Mutating a nanobody against a Chitinophagaceae helix-turn-helix transcriptional regulator

Target sequence: MYHAPLFICMKKRKPTKEDVRYLQDTLYVIGGKWRFLIMLSLAQGNNRFSDLKRSIAGITARTLSRELKALELNGIVIREMNNHDNTPDYNITIYCNSFDPVIQSMIDWGKQHRQNLKEAAKRTAAAKALSQPALTRTKKPR

Starting nanobody sequence: QVQLVESGGGLVQAEGSLRLSCLVSGDVYDLYDIGWYRQAPGKQREFVARIIGDGWKFYADSVRGRFTISKDNSKKTLYLQMGSLQPEDTAVYYCRLTLERSYWGQGTQVTVSS

In silico complex, binder last:
């Protein structure tokens, strides 16, 4: 069975050179393993460096520091000193709200993709069961 | 200038309820990212709850199910309904509005006696 979605990706018009440039700008800001995880953890209230590091499995302190700086330089994260104990506090900025439609689309696509993987696994298992020559199988009624 | 004023704190018995309010004044269009933090004596300030955007609500694990956050944009007011209060909820509660920077209120004391 051939894969039909390739033709759906080829919409009525080609992406322009500017479309590609804008996509590259987006990937520069949100690309990589850690940036969305950091943004989500900040939204969940993990505003201290130690809270962020604890909340993101597998991230090192060096990587977290580097990613926070990149997010800060792009206006996605703000770093402020806590008035009460003079420690840094990180938060997402109001500019970050422009990502809401992007984040929602990514979530929606991820849900669809996961369901597709589950359905593909079911088809593979069913095909393998039907091809086992050593077993007597009967088709069961629905 | 942007100012945040908390109210509604006080002394309450364990298992009791309180409702906190935070009035935002100044040139603020939308309470897009606004929430509650608290600080108990001798501890770091900690996150309690926040609303981001069109009602994405986040709660600290310690308060989930007991506290309810809400806002009224037309009144520029944030609320925290606190139920099933315990002595460990005793703290100064702060309102935080995030725009290009964070704006904080001066806090309201909540004391839960056993």
């Amino acid at each position: 069975m051939y894969h039909a979605p390739l033709f759906i990706c080829m919409k009525k018009r080609k992406p322009t050179k500017e479309d590609v440039r804008y996509l590259q700008d987006t990937l520069y800001v949100i690309g990589g393993k850690w940036r969305f995880l950091i943004m989500l953890s900040l939204a969940q209230g993990n505003n201290r460096f130690s809270d962020l590091k604890r909340s993101i499995a597998g991230i090192t302190a060096r990587t977290l520091s580097r990613e926070l700086k990149a997010l800060e330089l792009n206006g996605i994260v703000i770093r402020e000193m806590n008035n009460h104990d003079n420690t840094p506090d990180y938060n997402i900025t109001i500019y970050c709200n422009s990502f809401d439609p992007v984040i929602q689309s990514m979530i929606d696509w991820g849900k669809q993709h996961r369901q597709n993987l589950k359905e593909a696994a079911k088809r593979t298992a069913a095909a393998k069961a039907l091809s086992q020559p050593a077993l007597t199988r009967t088709k069961k009624p629905r | 200038q942007v100012q945040l004023v908390e109210s509604g704190g006080g002394l309450v018995q364990a298992e009791g309820s309180l409702r906190l309010s935070c009035l935002v004044s100044g040139d603020v269009y939308d309470l897009y990212d606004i929430g509650w933090y608290r600080q108990a004596p001798g501890k770091q300030r900690e996150f309690v709850a926040r609303i981001i955007g069109d009602g994405w609500k986040f709660y600290a694990d310690s308060v989930r199910g007991r506290f309810t956050i809400s806002k009224d944009n037309s009144k520029k007011t944030l609320y925290l309904q606190m139920g099933s209060l315990q002595p460990e909820d005793t703290a100064v509660y702060y309102c935080r509005l995030t725009l290009e920077r964070s704006y904080w209120g001066q806090g309201t004391q909540v004391t839960v006696s056993s």

The site on the regulator spans helical residues (A43, Q44, I94, N97, D100), strand residues (E80, D89, N91, I92) and nearby loops. All structures and binding outcomes here are computed, not measured. Each chain is numbered sequentially, without an antibody scheme. Below, the regulator's residues are marked "target", and all others belong to the binder. Each round mutates the baseline, the best design so far.

1. G55 in CDR2 has no stable target contact, and E100 in CDR3 only grazes target I78 and I94. Is predicted binding up, down or flat with G55N and E100D?

Result: Up, and both mutations enter the baseline. N55 still has no stable contact, and D100 grazes target I78. Y32 gains packing against target I94, while R50 loses its hydrogen bond to the target A43 backbone. These contacts do not clearly explain the gain.

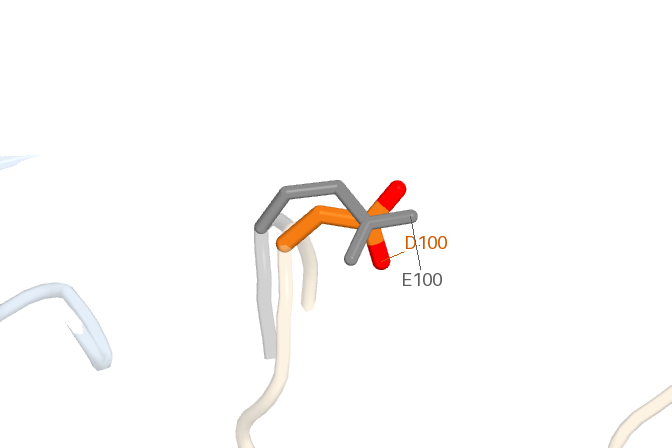
E100D, with the old side chain gray and the new one orange; target residues, blue in other close-ups, are too distant to draw. In every panel, a dashed line is a polar contact in that particular model; the text goes by what most predictions agree on, which may be fewer bonds.

2. F58 in CDR2 rests against target A43 and Q44, and T98 in CDR3 hydrogen-bonds to target N91. What is the predicted binding consequence of F58I with T98S?

Result: Greatly reduced binding, with no reliable model of the complex. Both side chains shrink, which may cost packing, but their effects cannot be separated.

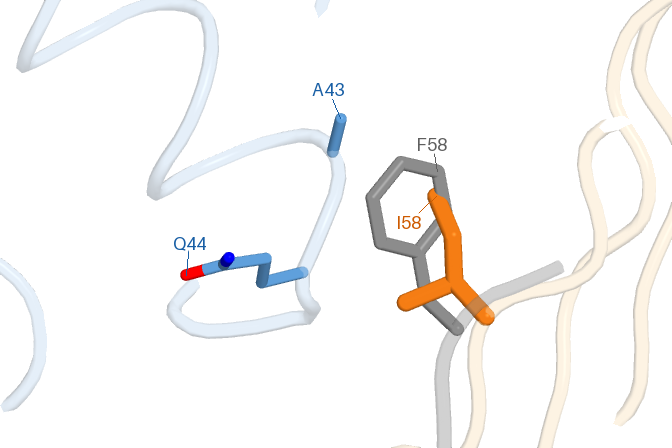
F58I beside target A43 and Q44.

3. R50 in CDR2 hydrogen-bonds to target N91 and the target L42 backbone, and lies against target A43 and I92. Which way does predicted affinity move with R50H?

Result: Sharply downward, and the binder cannot be placed with confidence. Histidine probably lacks the reach and the multiple hydrogen-bond donors that let arginine bridge helix and strand.

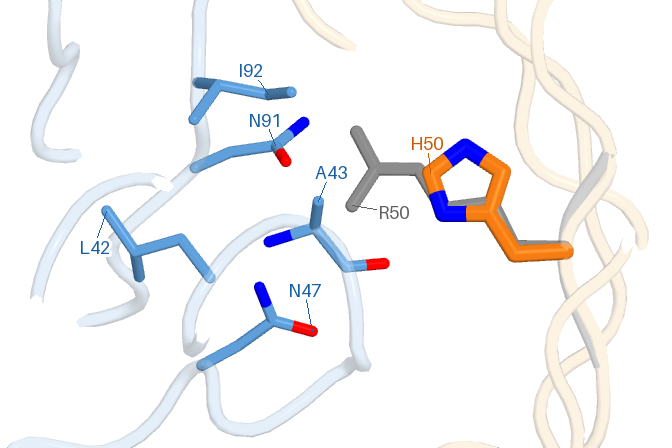
R50H laid onto the baseline pose, with target L42, A43, N47, N91 and I92.

4. Y32 in CDR1 lies against target I94 and N97 and hydrogen-bonds to target D100. I52 in CDR2 brushes target A43, I92, N97 and D100. Would you expect Y32S with I52M to loosen the binder's hold?

Result: Yes, the predicted hold loosens. S32 keeps only target I94. M52 packs against target A43 and I92, D30 meets target I94, and R50 regains its bond to target A43. Losing tyrosine's ring and hydrogen bond may outweigh these gains, though neither mutation is tested alone.

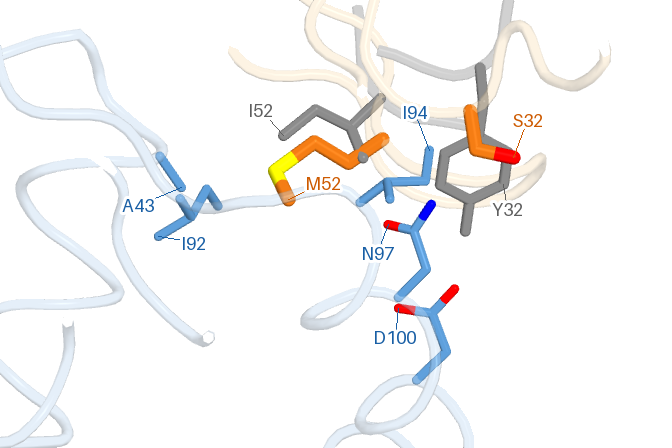
Y32S and I52M with target A43, I92, I94, N97 and D100.

5. F58 covers target A43 and Q44, while S102 in CDR3 hydrogen-bonds to target E80 through both backbone and side chain. In your opinion, does F58I with S102T push predicted affinity up or down?

Result: Far down, with no dependable pose. F58I is now common to two large losses, which casts suspicion on it without clearing S102T.

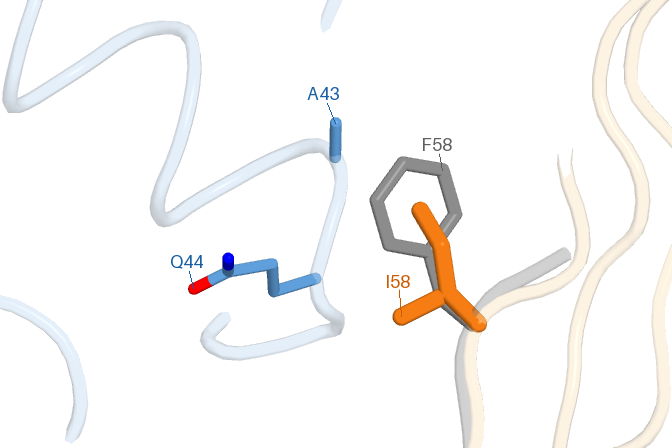
F58I laid onto the baseline pose, with target A43 and Q44.

6. R50 links target L42 and A43 to target N91 and I92, and L99 in CDR3 just reaches target I94. Is modelled binding up, down or flat with R50L and L99F?

Result: Steeply down, and the complex is uncertain. Leucine cannot make arginine's side-chain hydrogen bonds, a plausible cause, although L99F may contribute.

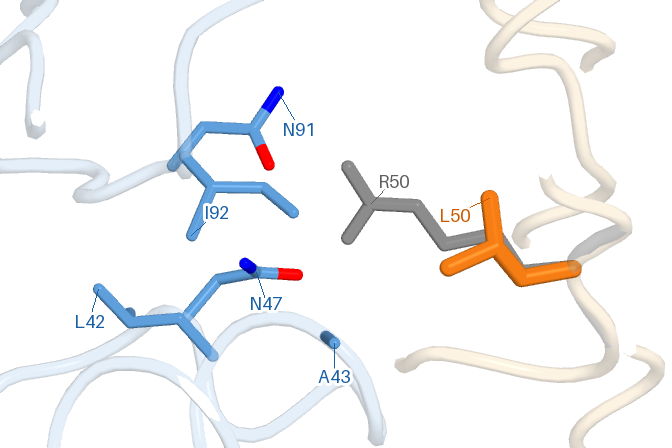
R50L laid onto the baseline pose, with target L42, A43, N47, N91 and I92.

7. R96 in CDR3 forms salt bridges with target E80 and D89 and, like R50, contacts target N91. How would you summarise the predicted effect of R50L with R96S?

Result: Much weaker binding, without a trustworthy pose. The pair removes hydrogen-bond donors and a positive charge facing two acids. Both losses could matter, but the cost of R96S alone is unknown.

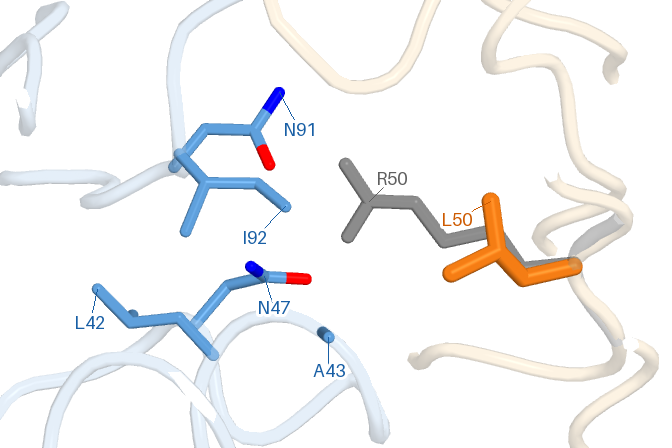
R50L overlaid on the baseline pose, near target L42, A43, N47, N91 and I92.

8. R50 and F58 both lean on target A43, with R50 also bonding to target L42 and N91. Where does computed affinity move with R50M and F58S?

Result: Far downward, with no convincing placement. Methionine is long but uncharged, and serine offers little packing surface, so both positions probably suit the site less well.

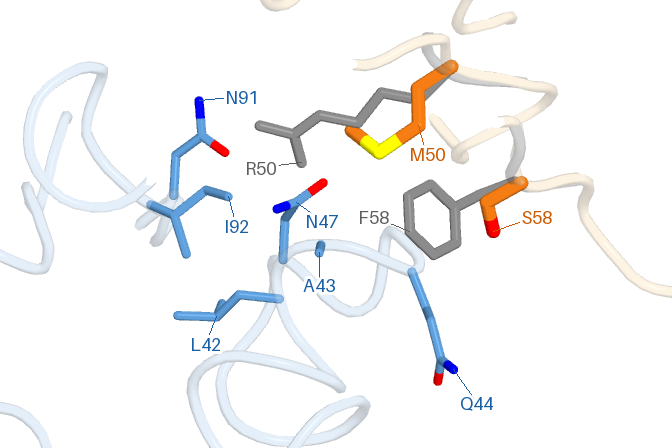
R50M and F58S laid onto the baseline pose, with target L42, A43, Q44, N47, N91 and I92.

9. D33 in CDR1 hydrogen-bonds to target N97, and S102 to target E80. Would you expect D33E with S102H to loosen the hold?

Result: Yes, the modelled hold loosens greatly, leaving the pose unresolved. Both side chains grow, and either might disturb closely spaced hydrogen bonds.

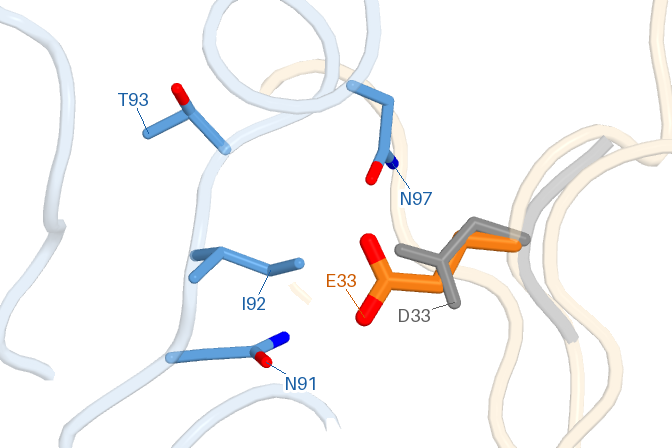
D33E laid onto the baseline pose, with target N91, I92, T93 and N97.

10. I52 lightly contacts target A43, I92, N97 and D100, and F58 sits on target A43 and Q44. Do you think I52L with F58Q pushes predicted affinity up or down?

Result: Down by a wide margin, with no reliable pose. Polar glutamine may be a poor substitute for a ring lying against a helix, though I52L could share the blame.

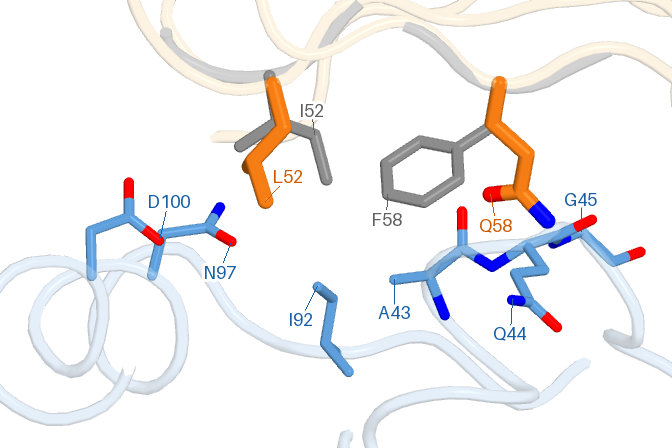
I52L and F58Q laid onto the baseline pose, with target A43, Q44, G45, I92, N97 and D100.

11. D33 bonds to target N97, and F58 presses against target A43 and Q44. Is computed binding up, down or flat with D33N and F58M?

Result: About flat, so the baseline stays. N33 hydrogen-bonds to target N91 and the target I92 backbone, and M58 keeps the ring's partners. D30, Y32 and Q39 gain packing against target I94, T93 and H84 respectively, but Y32 loses its bond to target D100. Gains and losses may cancel.

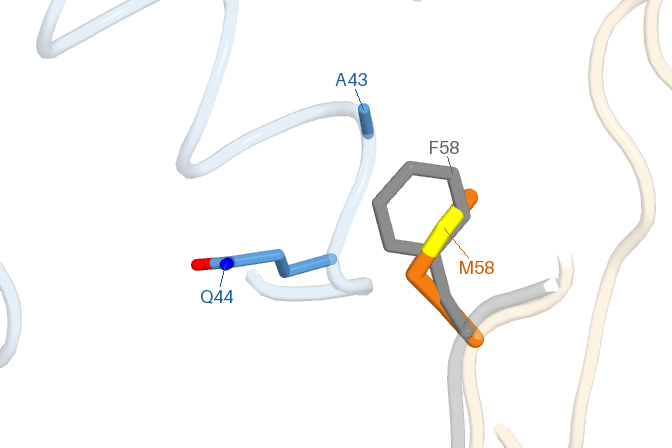
F58M beside target A43 and Q44.

12. Y32 contacts target I94, N97 and D100, and T98 bonds to target N91. What is the predicted binding consequence of Y32H with T98V?

Result: Greatly reduced binding, and no pose is credible. Histidine is shorter than tyrosine and valine lacks threonine's hydroxyl, so either could forfeit a hydrogen bond.

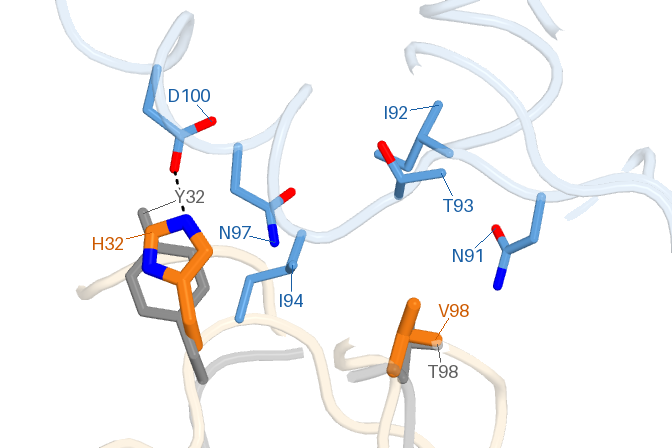
Y32H and T98V with target N91, I92, T93, I94, N97 and D100.

13. D33 still hydrogen-bonds to target N97 in the baseline. Which direction does predicted affinity take with D33N alone?

Result: Upward, and D33N joins the baseline. N33 again bonds to target N91 and the target I92 backbone. D30 gains packing against target I94, and Y32 against target T93 and C96. An amide donates as well as accepts hydrogen bonds, which likely suits this strand. The comparison suggests that F58M offsets the benefit in round 11.

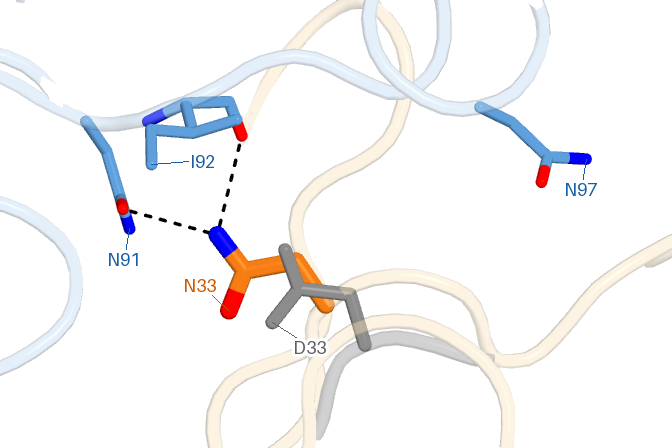
D33N with target N91, I92 and N97.

14. S102 holds target E80 through its backbone and its hydroxyl. Would you expect S102L to loosen the binder's grip?

Result: Yes, the predicted grip is far looser, with no well-defined complex. Leucine removes the hydroxyl and puts nonpolar bulk beside a carboxylate, probably a poor match.

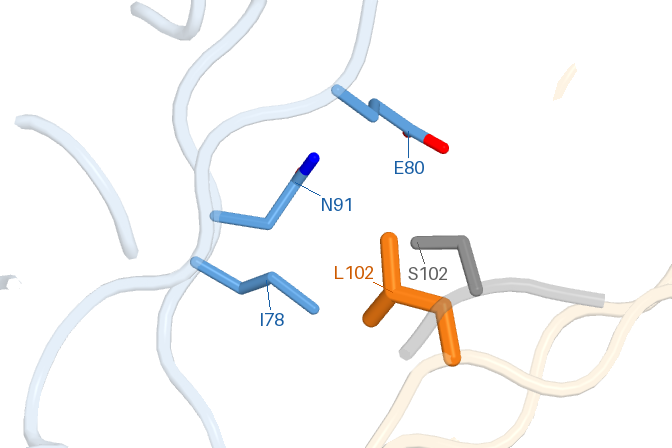
S102L with target I78, E80 and N91.

15. N33 bonds to target N91 and the target I92 backbone. In your view, does N33I push modelled affinity up or down?

Result: Down. I33 packs against target I92 and T93, but the hydrogen bonds vanish, along with the packing that D30 and Y32 gain in round 13. Nonpolar contact apparently cannot replace the amide.

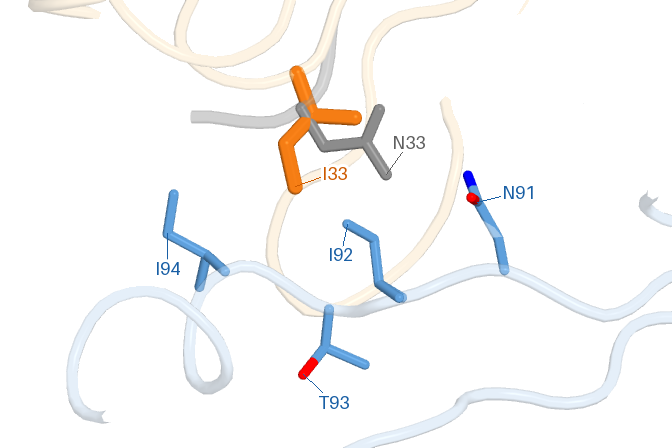
N33I with target N91, I92, T93 and I94.

16. Y29 and D30 in CDR1 both rest against target I94. Is predicted binding up, down or flat with Y29K and D30I?

Result: Up, and both enter the baseline. K29 makes no lasting contact, and I30 only skims target I94 and N97. The contacts do not explain the improvement, and neither mutation can be credited alone.

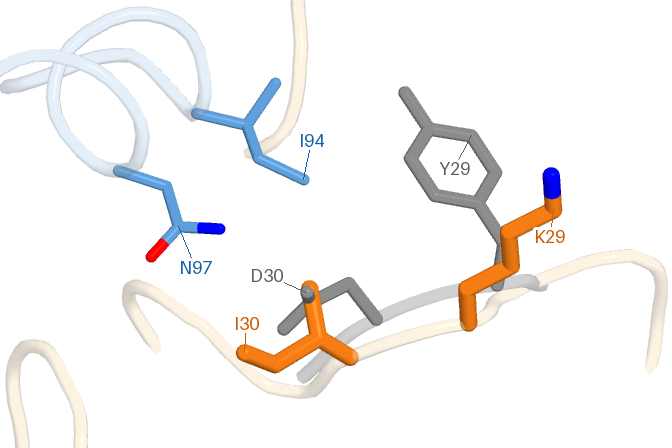
Y29K and D30I with target I94 and N97.

17. T98 packs against and hydrogen-bonds to target N91. L99 lies against target I94, and their backbones share a hydrogen bond. What is the computed binding consequence of T98S with L99W?

Result: Reduced binding, so the baseline stays. W99 keeps leucine's contacts and S98 keeps the hydrogen bond, but neither S98 nor R96 packs against target N91. Binder Q44 gains a bond to target R48, and W56 meets target I103. Looser packing around target N91 may be responsible, though tryptophan's bulk could also matter.

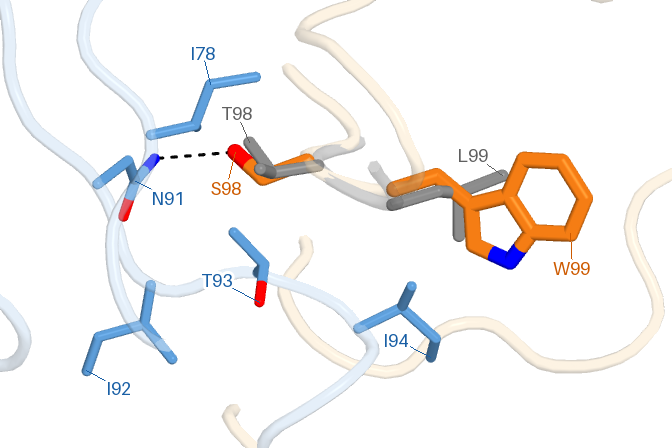
T98S and L99W with target I78, N91, I92, T93 and I94.

The best design is the round 16 baseline, carrying Y29K, D30I, D33N, G55N and E100D. It is predicted to bind far better than the start.

Final sequence: QVQLVESGGGLVQAEGSLRLSCLVSGDVKILYNIGWYRQAPGKQREFVARIIGDNWKFYADSVRGRFTISKDNSKKTLYLQMGSLQPEDTAVYYCRLTLDRSYWGQGTQVTVSS

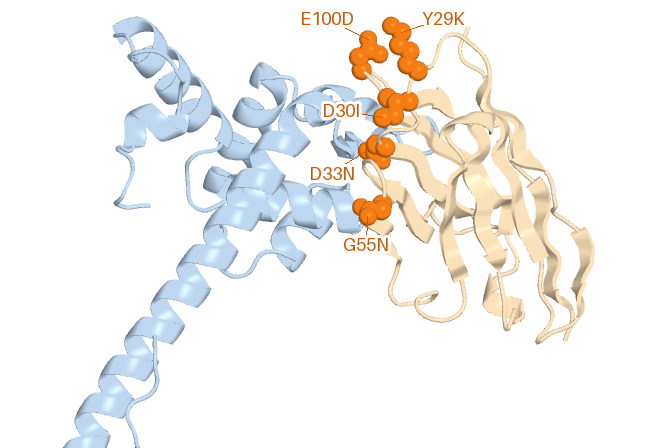
The final complex, with the target pale blue, the binder pale orange and the mutated side chains as orange spheres.

The predictions favor a polar network centred on target N91. It draws on an amide at 33, arginine at 50 and threonine at 98, with R96 pairing with target E80 and D89 and a small hydroxyl at 102 also engaging target E80. Single mutations support the choices at 33, 50 and 102, while the others rest on contacts and paired mutations.

Around that network, the predictions favor aromatic rings against the helices: Y32 reaching target D100, and F58 covering target A43 and Q44. L99 pairs with the target I94 backbone, and the framework contacts of Y37, Q44 and F47 remain untested. The models argue against replacing R50, putting bulk at 102 or an acidic or nonpolar side chain at 33, and, less certainly, against giving up Y32 or F58.